Tuning a nanobody against a DsrE family protein

The target is a DsrE family protein from a Chloroflexota bacterium: MKDSILFLINSQPASPNAARAFESALTLRADGHPITLFLLQDAVLTGLKGEGSQAGMLMGHIQCKGISVYALGEDLAMRGFTQTNLRDGICIADYAQMVDLFETHTRVIGAL

The starting nanobody, numbered sequentially along its chain, is: EVQLVESGGGLVQAGGSLRLSCVASGIDLSRYDMAWYRQPPGNERDWVATISSFGTNYADSVKGRFTVSRDNAKNTLYLQMNSLEPEDTATYYCWDFFHQIWGQGTLVTVSS

Structure prediction before any mutation:
Amino acid sequence: MKDSILFLINSQPASPNAARAFESALTLRADGHPITLFLLQDAVLTGLKGEGSQAGMLMGHIQCKGISVYALGEDLAMRGFTQTNLRDGICIADYAQMVDLFETHTRVIGAL
Amino acid sequence: EVQLVESGGGLVQAGGSLRLSCVASGIDLSRYDMAWYRQPPGNERDWVATISSFGTNYADSVKGRFTVSRDNAKNTLYLQMNSLEPEDTATYYCWDFFHQIWGQGTLVTVSS
Repeated sequence: MKDSILFLINSQPASPNAARAFESALTLRADGHPITLFLLQDAVLTGLKGEGSQAGMLMGHIQCKGISVYALGEDLAMRGFTQTNLRDGICIADYAQMVDLFETHTRVIGAL
Repeated sequence: EVQLVESGGGLVQAGGSLRLSCVASGIDLSRYDMAWYRQPPGNERDWVATISSFGTNYADSVKGRFTVSRDNAKNTLYLQMNSLEPEDTATYYCWDFFHQIWGQGTLVTVSS
């Protein structure tokens, strides 16, 4: 199995950094890497249904290509959101799960 | 080689129950976040449920009727489906968040 890569994304949806990170994730997934995105801080907004930025549009492609997506539950809750607001299939996670993902992935890229 | 094999599908009358199984080989299922998806005839795959270290989450359409669980001794993921409706007719798949693989699916048909 090629190196597994965890992307930590904290940029708001409108940031060019978010779109660039998602495009890099898609390229690496196409090259055969298992890819996980972990959304924290303002990046959790990219996971919301109907988010209309370029990064939000790329999220649909991300999930279609079999990239796993997590969003930090504390950051969602602070912004007034729950699972019902998230795109289907995004897994809500806590800090303990984020640490576990650091330990299970070969490479970590972030914060972006 | 990591493989997921779904089983337990079949024909059932509305109001009935089924339990689906997903047996994993090549991995220890208890270490990974898992999900169930379903694909109705002629439609795209829809998320059904996720089981992770954060807990369980369900699509609104199945909340209260379906329960996801796992048996670590058997390396098996389950989906208990109660109060089945014709709209639940689909091929059901399990999904592994880390390895990003699908099973081959098991067909559930709910007749009225």

All structures and binding effects here are computed estimates that only experiments could confirm.

Q: True or false: D33R is predicted to boost the binder's affinity for the target.

A: False; predicted affinity falls sharply. The binder's D33, in CDR1, hydrogen-bonds to and rests against target Y70. With arginine, no reliable complex emerges, perhaps because the long, positive side chain cannot fit there. The starting sequence remains the working design.

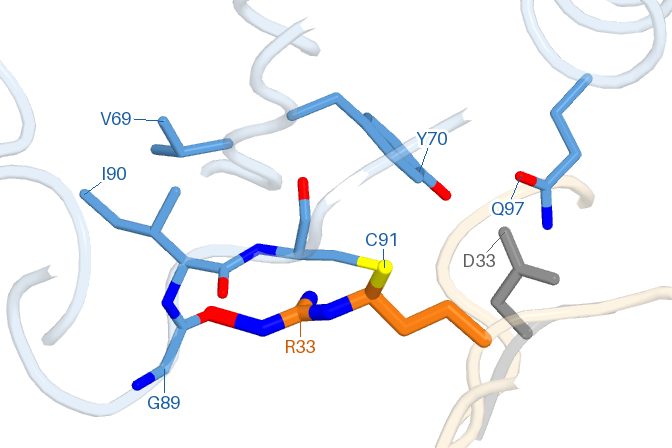
D33R near target Y70, C91 and Q97, with the old side chain gray, the new one orange and target residues blue. Throughout, dashed lines are the polar contacts of just the one model drawn; the discussion ignores those that don't recur across predictions.

Q: Any predicted binding penalty from Q100L?

A: Yes, a penalty, so the mutation is dropped. In CDR3, Q100 hydrogen-bonds to target R29, S68 and the I35 backbone. Leucine cannot make these bonds and lies against target R29, G32 and P34. The binder shifts, gaining some contacts elsewhere, while its F54 loses target I92 and D94.

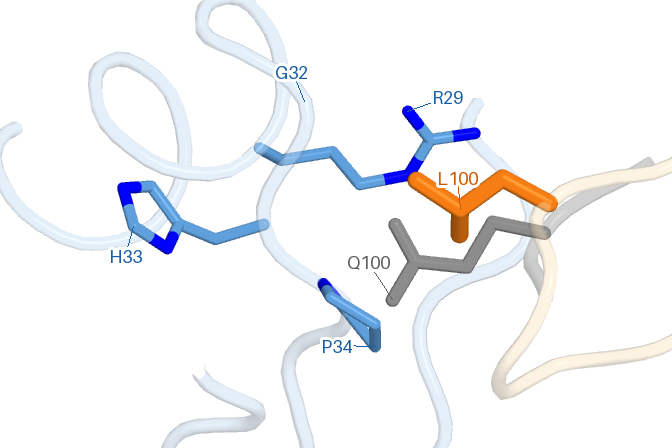
Q100L near target R29, G32 and P34, with the old binder overlaid on the new pose.

Q: In the computational model, does T50V tighten or loosen the complex?

A: It loosens it greatly, leaving no dependable binding arrangement. The binder's T50, in CDR2, only grazes target C91. Valine is about the same size but lacks the hydroxyl; so light a contact does not explain the loss.

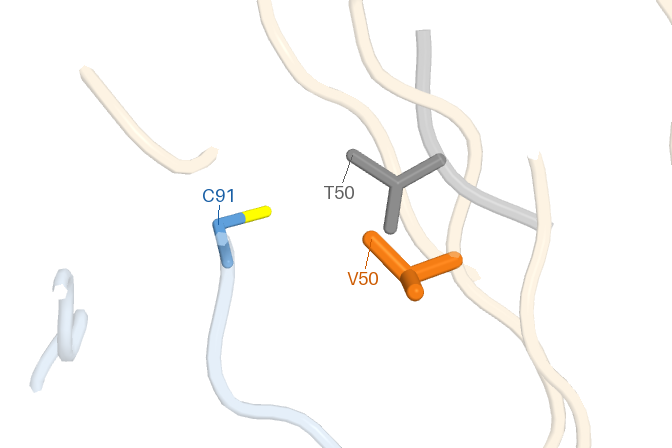
T50V beside target C91.

Q: Indicate whether S52T raises, lowers or preserves predicted binding.

A: It lowers it. The binder's S52, in CDR2, brushes target C91, I92 and Q97, whereas threonine brushes only C91. Elsewhere, the binder's D33 moves its packing from target Y70 to C91, F98 leaves target H105, and Q100 loses its bond to target R29. The extra methyl group may nudge the interface out of place.

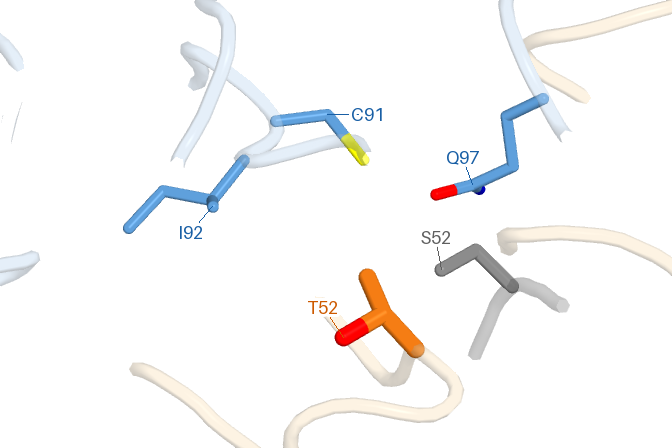
S52T near target C91, I92 and Q97.

Q: True or false: W95L would boost computed affinity.

A: False; it drops steeply, and the model cannot place the binder with confidence. The binder's W95, in CDR3, lies against target G66. Glycine has no side chain, so a broad ring can settle on its backbone, a surface that leucine probably covers poorly.

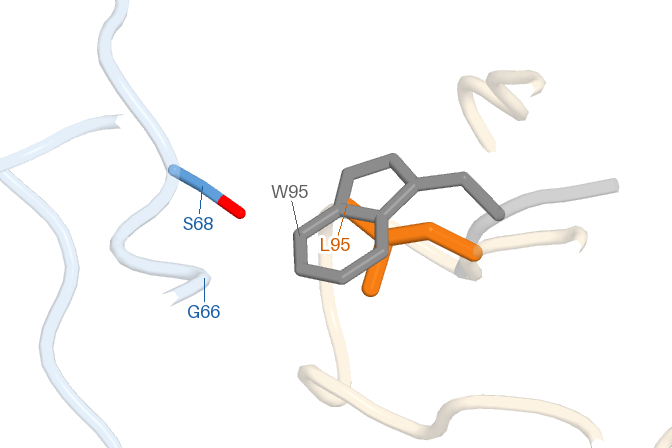
W95L near target G66 and S68.

Q: Does S52L carry a binding penalty in the model?

A: Yes, a heavy one. Serine's light touch on target C91, I92 and Q97 gives way to no credible complex. Leucine is larger than threonine and fares worse, suggesting that space is tight.

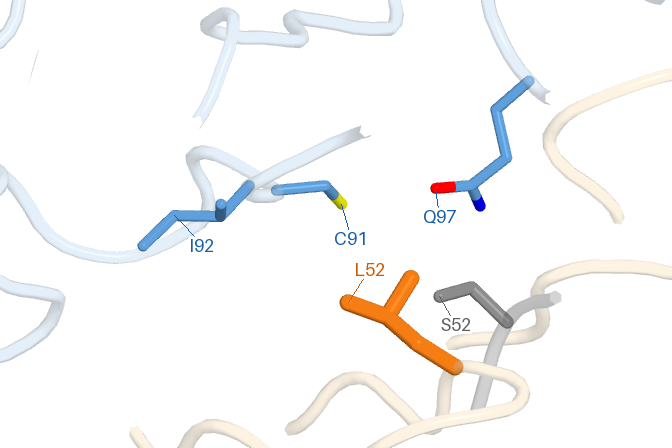
S52L near target C91, I92 and Q97.

Q: Does D33S tighten or loosen the modelled complex?

A: It tightens it, and this variant becomes the working design. Serine gives up aspartate's contacts with target Y70 and just skims C91 and Q97. The backbones of binder F97 and F98 now hydrogen-bond to Y70, and F97 also reaches target G89. Binder F98 loses target H105, and Q100 loses its bonds to target R29 and S68. A small, neutral residue seems to let CDR3 take over Y70.

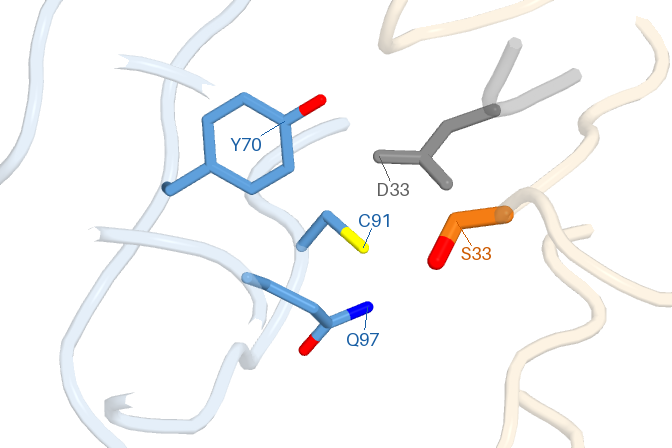
D33S near target Y70, C91 and Q97.

Q: With D33S in place, indicate whether Q100L raises, lowers or preserves predicted binding.

A: It lowers it severely, with no trustworthy complex. Here the binder's Q100 hydrogen-bonds to target T36 and the I35 backbone and leans on S68. Leucine forfeits both bonds, which this working design may depend on.

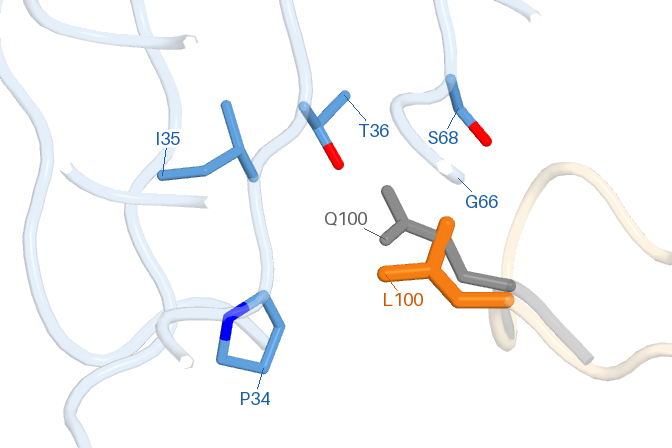
Q100L near target I35, T36 and S68, with the variant overlaid on the earlier design's pose.

Q: True or false: W95L would boost predicted affinity now that D33S is present.

A: False; it again plunges, and the binder finds no convincing placement. Its tryptophan still covers target G66 in the working design, strengthening the case for a large, flat side chain there.

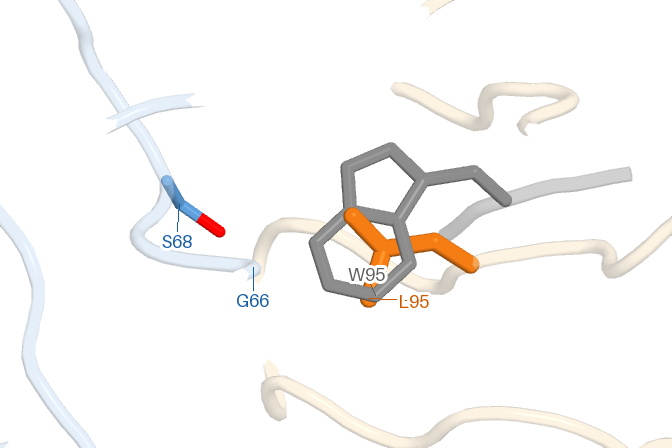
W95L near target G66 and S68, in the D33S background.

Q: Any computed binding penalty from S52R?

A: Yes, a large one. The binder's S52 now sits lightly by target Q83 and C91, and arginine yields no reliable complex. Branched, greasy and charged replacements all do worse, and the extra bulk they share is the likely cause.

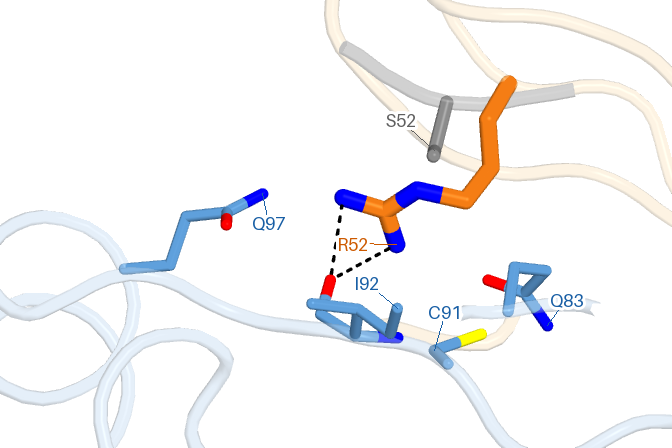
S52R near target Q83, C91, I92 and Q97.

Q: In the model, does Q100A tighten or loosen the complex?

A: It loosens it drastically, leaving the binder's position uncertain. Alanine can neither make glutamine's hydrogen bonds to target I35 and T36 nor offer much surface to S68. Since a small residue also fails here, crowding alone is unlikely to explain leucine's result.

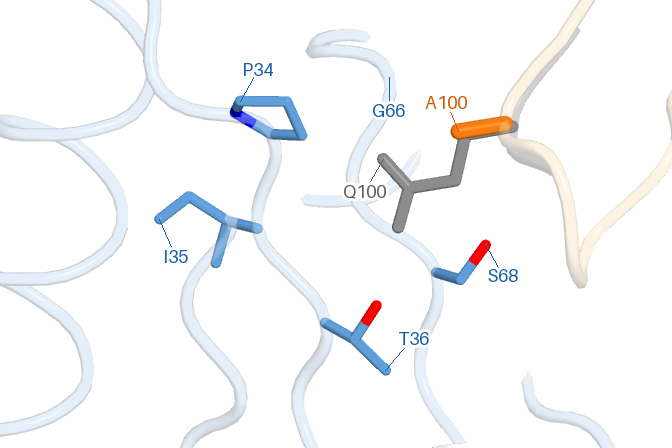
Q100A near target I35, T36 and S68, with the variant overlaid on the earlier design's pose.

Q: Indicate whether F97G raises, lowers or preserves computed binding.

A: It lowers it greatly, and no dependable complex forms. The binder's F97, in CDR3, nestles against target S68, Y70, G89 and C91, while its backbone hydrogen-bonds to S68 and Y70. Glycine removes the ring and adds flexibility, probably unsettling those backbone bonds too.

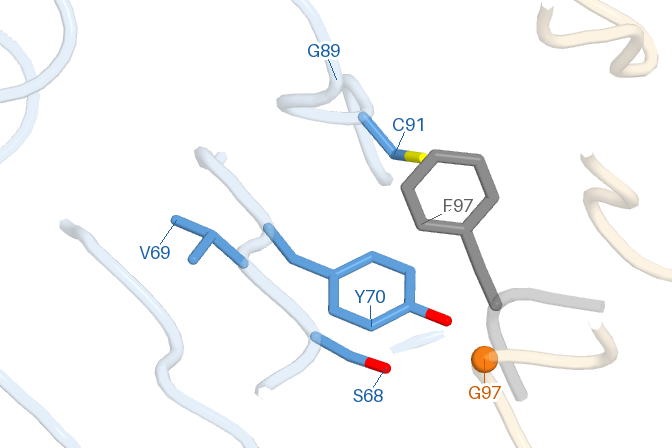
F97G near target S68, Y70, G89 and C91.

Q: True or false: F97Y would boost predicted affinity.

A: True, it goes up, and the working design becomes D33S+F97Y. Tyrosine keeps all of phenylalanine's contacts and adds a hydrogen bond to the target G89 backbone. Binder N57 also gains one to the target Q83 backbone. The added hydroxyl appears to anchor a ring that already fits.

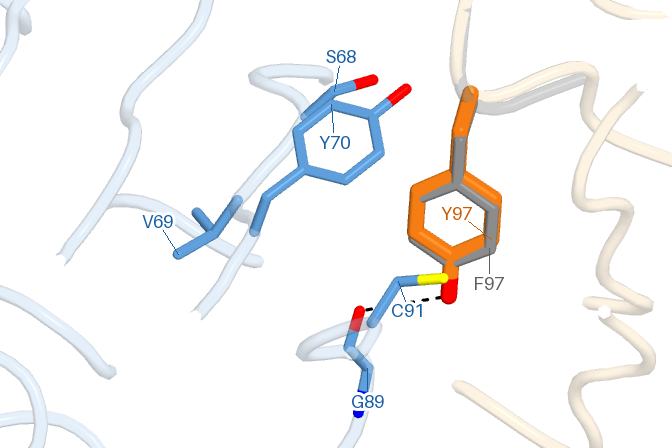
F97Y near target S68, Y70, G89 and C91.

Q: Is a binding penalty expected from F54E?

A: Yes, a steep one. In CDR2, F54 spreads over target I92, A93 and D94, but glutamate keeps only I92. A salt bridge between binder D60 and target K49 also disappears. Glutamate offers less nonpolar surface, and its charge may be repelled by D94.

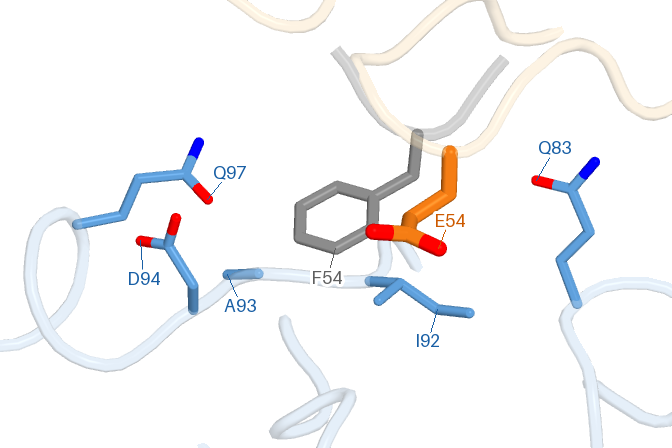
F54E near target I92, A93 and D94.

Q: Does Y97L tighten or loosen the computed complex?

A: It loosens it markedly, with no credible placement. Leucine lacks both the ring that fits among target S68, Y70, G89 and C91 and the hydroxyl that bonds to G89. Being hydrophobic is apparently not enough here.

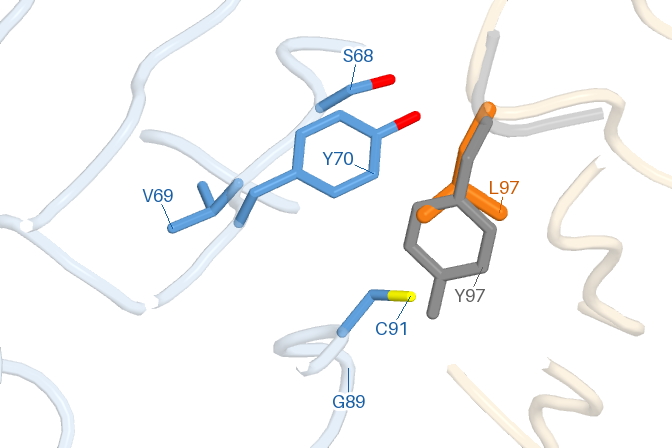
Y97L near target S68, Y70, G89 and C91.

Q: On D33S+F97Y, indicate whether Q100L raises, lowers or preserves predicted binding.

A: It raises it, and the mutation joins the working design. Leucine trades glutamine's hydrogen bonds to target I35 and T36 for snug contact with P34, I35 and S68. Binder W95 gains a hydrogen bond to target S68, and W102 settles on target G66. The gain comes despite the loss of bonds from binder T56 and N57 to target Q83, and of the salt bridge to target K49.

This working design differs from the last one given Q100L only by F97Y. Tyrosine may hold CDR3 firmly enough that glutamine's bonds can be exchanged for nonpolar packing.

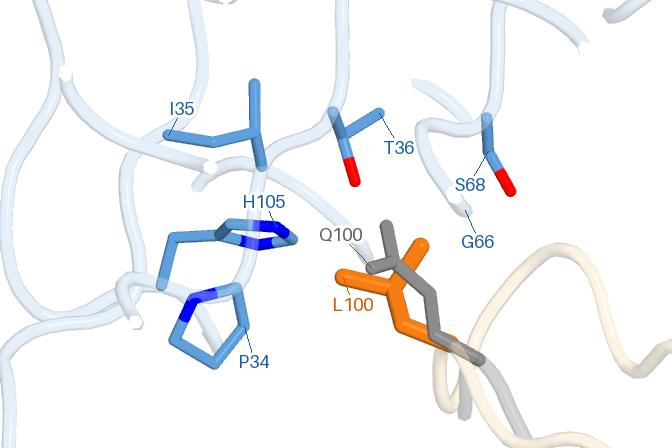
Q100L near target P34, I35, T36 and S68, in the D33S+F97Y background.

Q: True or false: F54V would boost modelled affinity.

A: False; it falls a long way. Like glutamate, valine keeps target I92 but loses A93 and D94. Valine is uncharged, so the common problem is probably the missing ring and its reach.

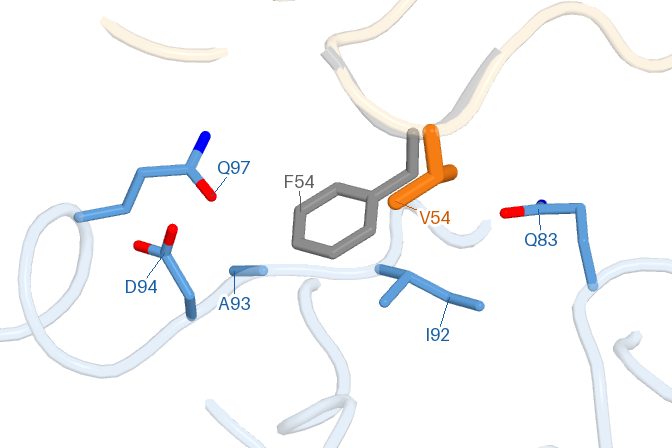
F54V near target I92, A93 and D94.

Q: Any predicted binding penalty from F98L?

A: Yes, a large one. In CDR3, leucine meets the same target helix residues as phenylalanine, D100, L101 and T104, but the backbone hydrogen bond to target Y70 is gone. The ring may hold the loop where that bond can form.

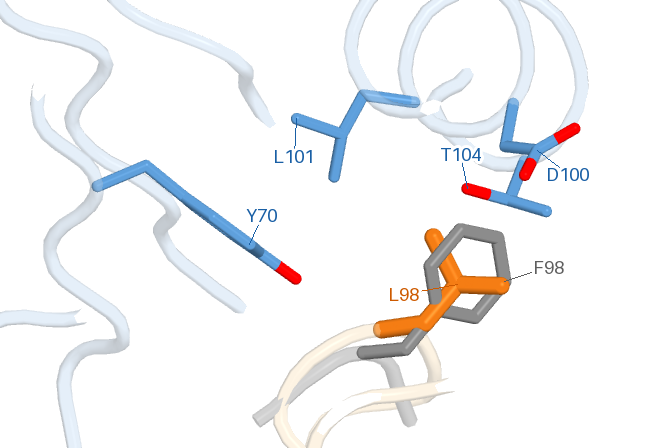
F98L near target Y70, D100, L101 and T104.

The best design overall is D33S+F97Y+Q100L, predicted to bind far better than the start and with a confidently modelled interface: EVQLVESGGGLVQAGGSLRLSCVASGIDLSRYSMAWYRQPPGNERDWVATISSFGTNYADSVKGRFTVSRDNAKNTLYLQMNSLEPEDTATYYCWDYFHLIWGQGTLVTVSS

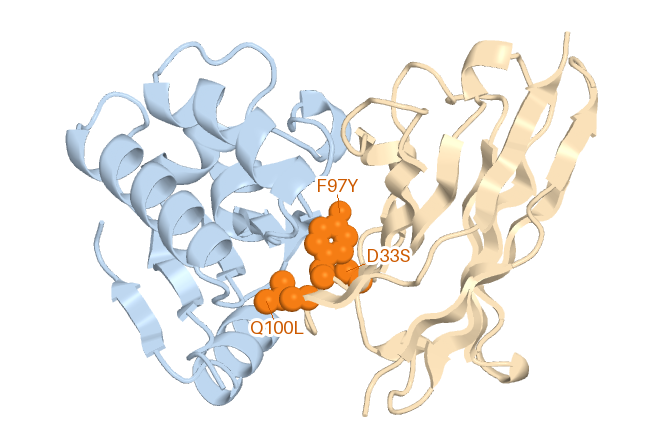
The whole final complex, with the target pale blue, the binder pale orange and the side chains that differ from the start as orange spheres.

The predictions favor a binder whose CDR3 backbone hydrogen-bonds to target strand residues S68 and Y70, with aromatic side chains all around. Binder position 97 does best as tyrosine, its ring against target S68, Y70 and C91 and its hydroxyl reaching the G89 backbone. Binder W95 covers target G66, F98 meets the helix at D100, L101 and T104, and F54 spans target I92 to D94. Framework residues Y37, E44, W47 and W102 add contacts, though none is varied here.

Near target C91, the predictions favor modest polar residues: serine at binder positions 33 and 52, and threonine at 50. At binder position 100, leucine against target P34, I35 and S68 is preferred only once Y97 is present; in the earlier designs glutamine does better. The changes to avoid are arginine at 33, added bulk at 52, valine at 50, and the loss of the ring at 54, 95, 97 or 98.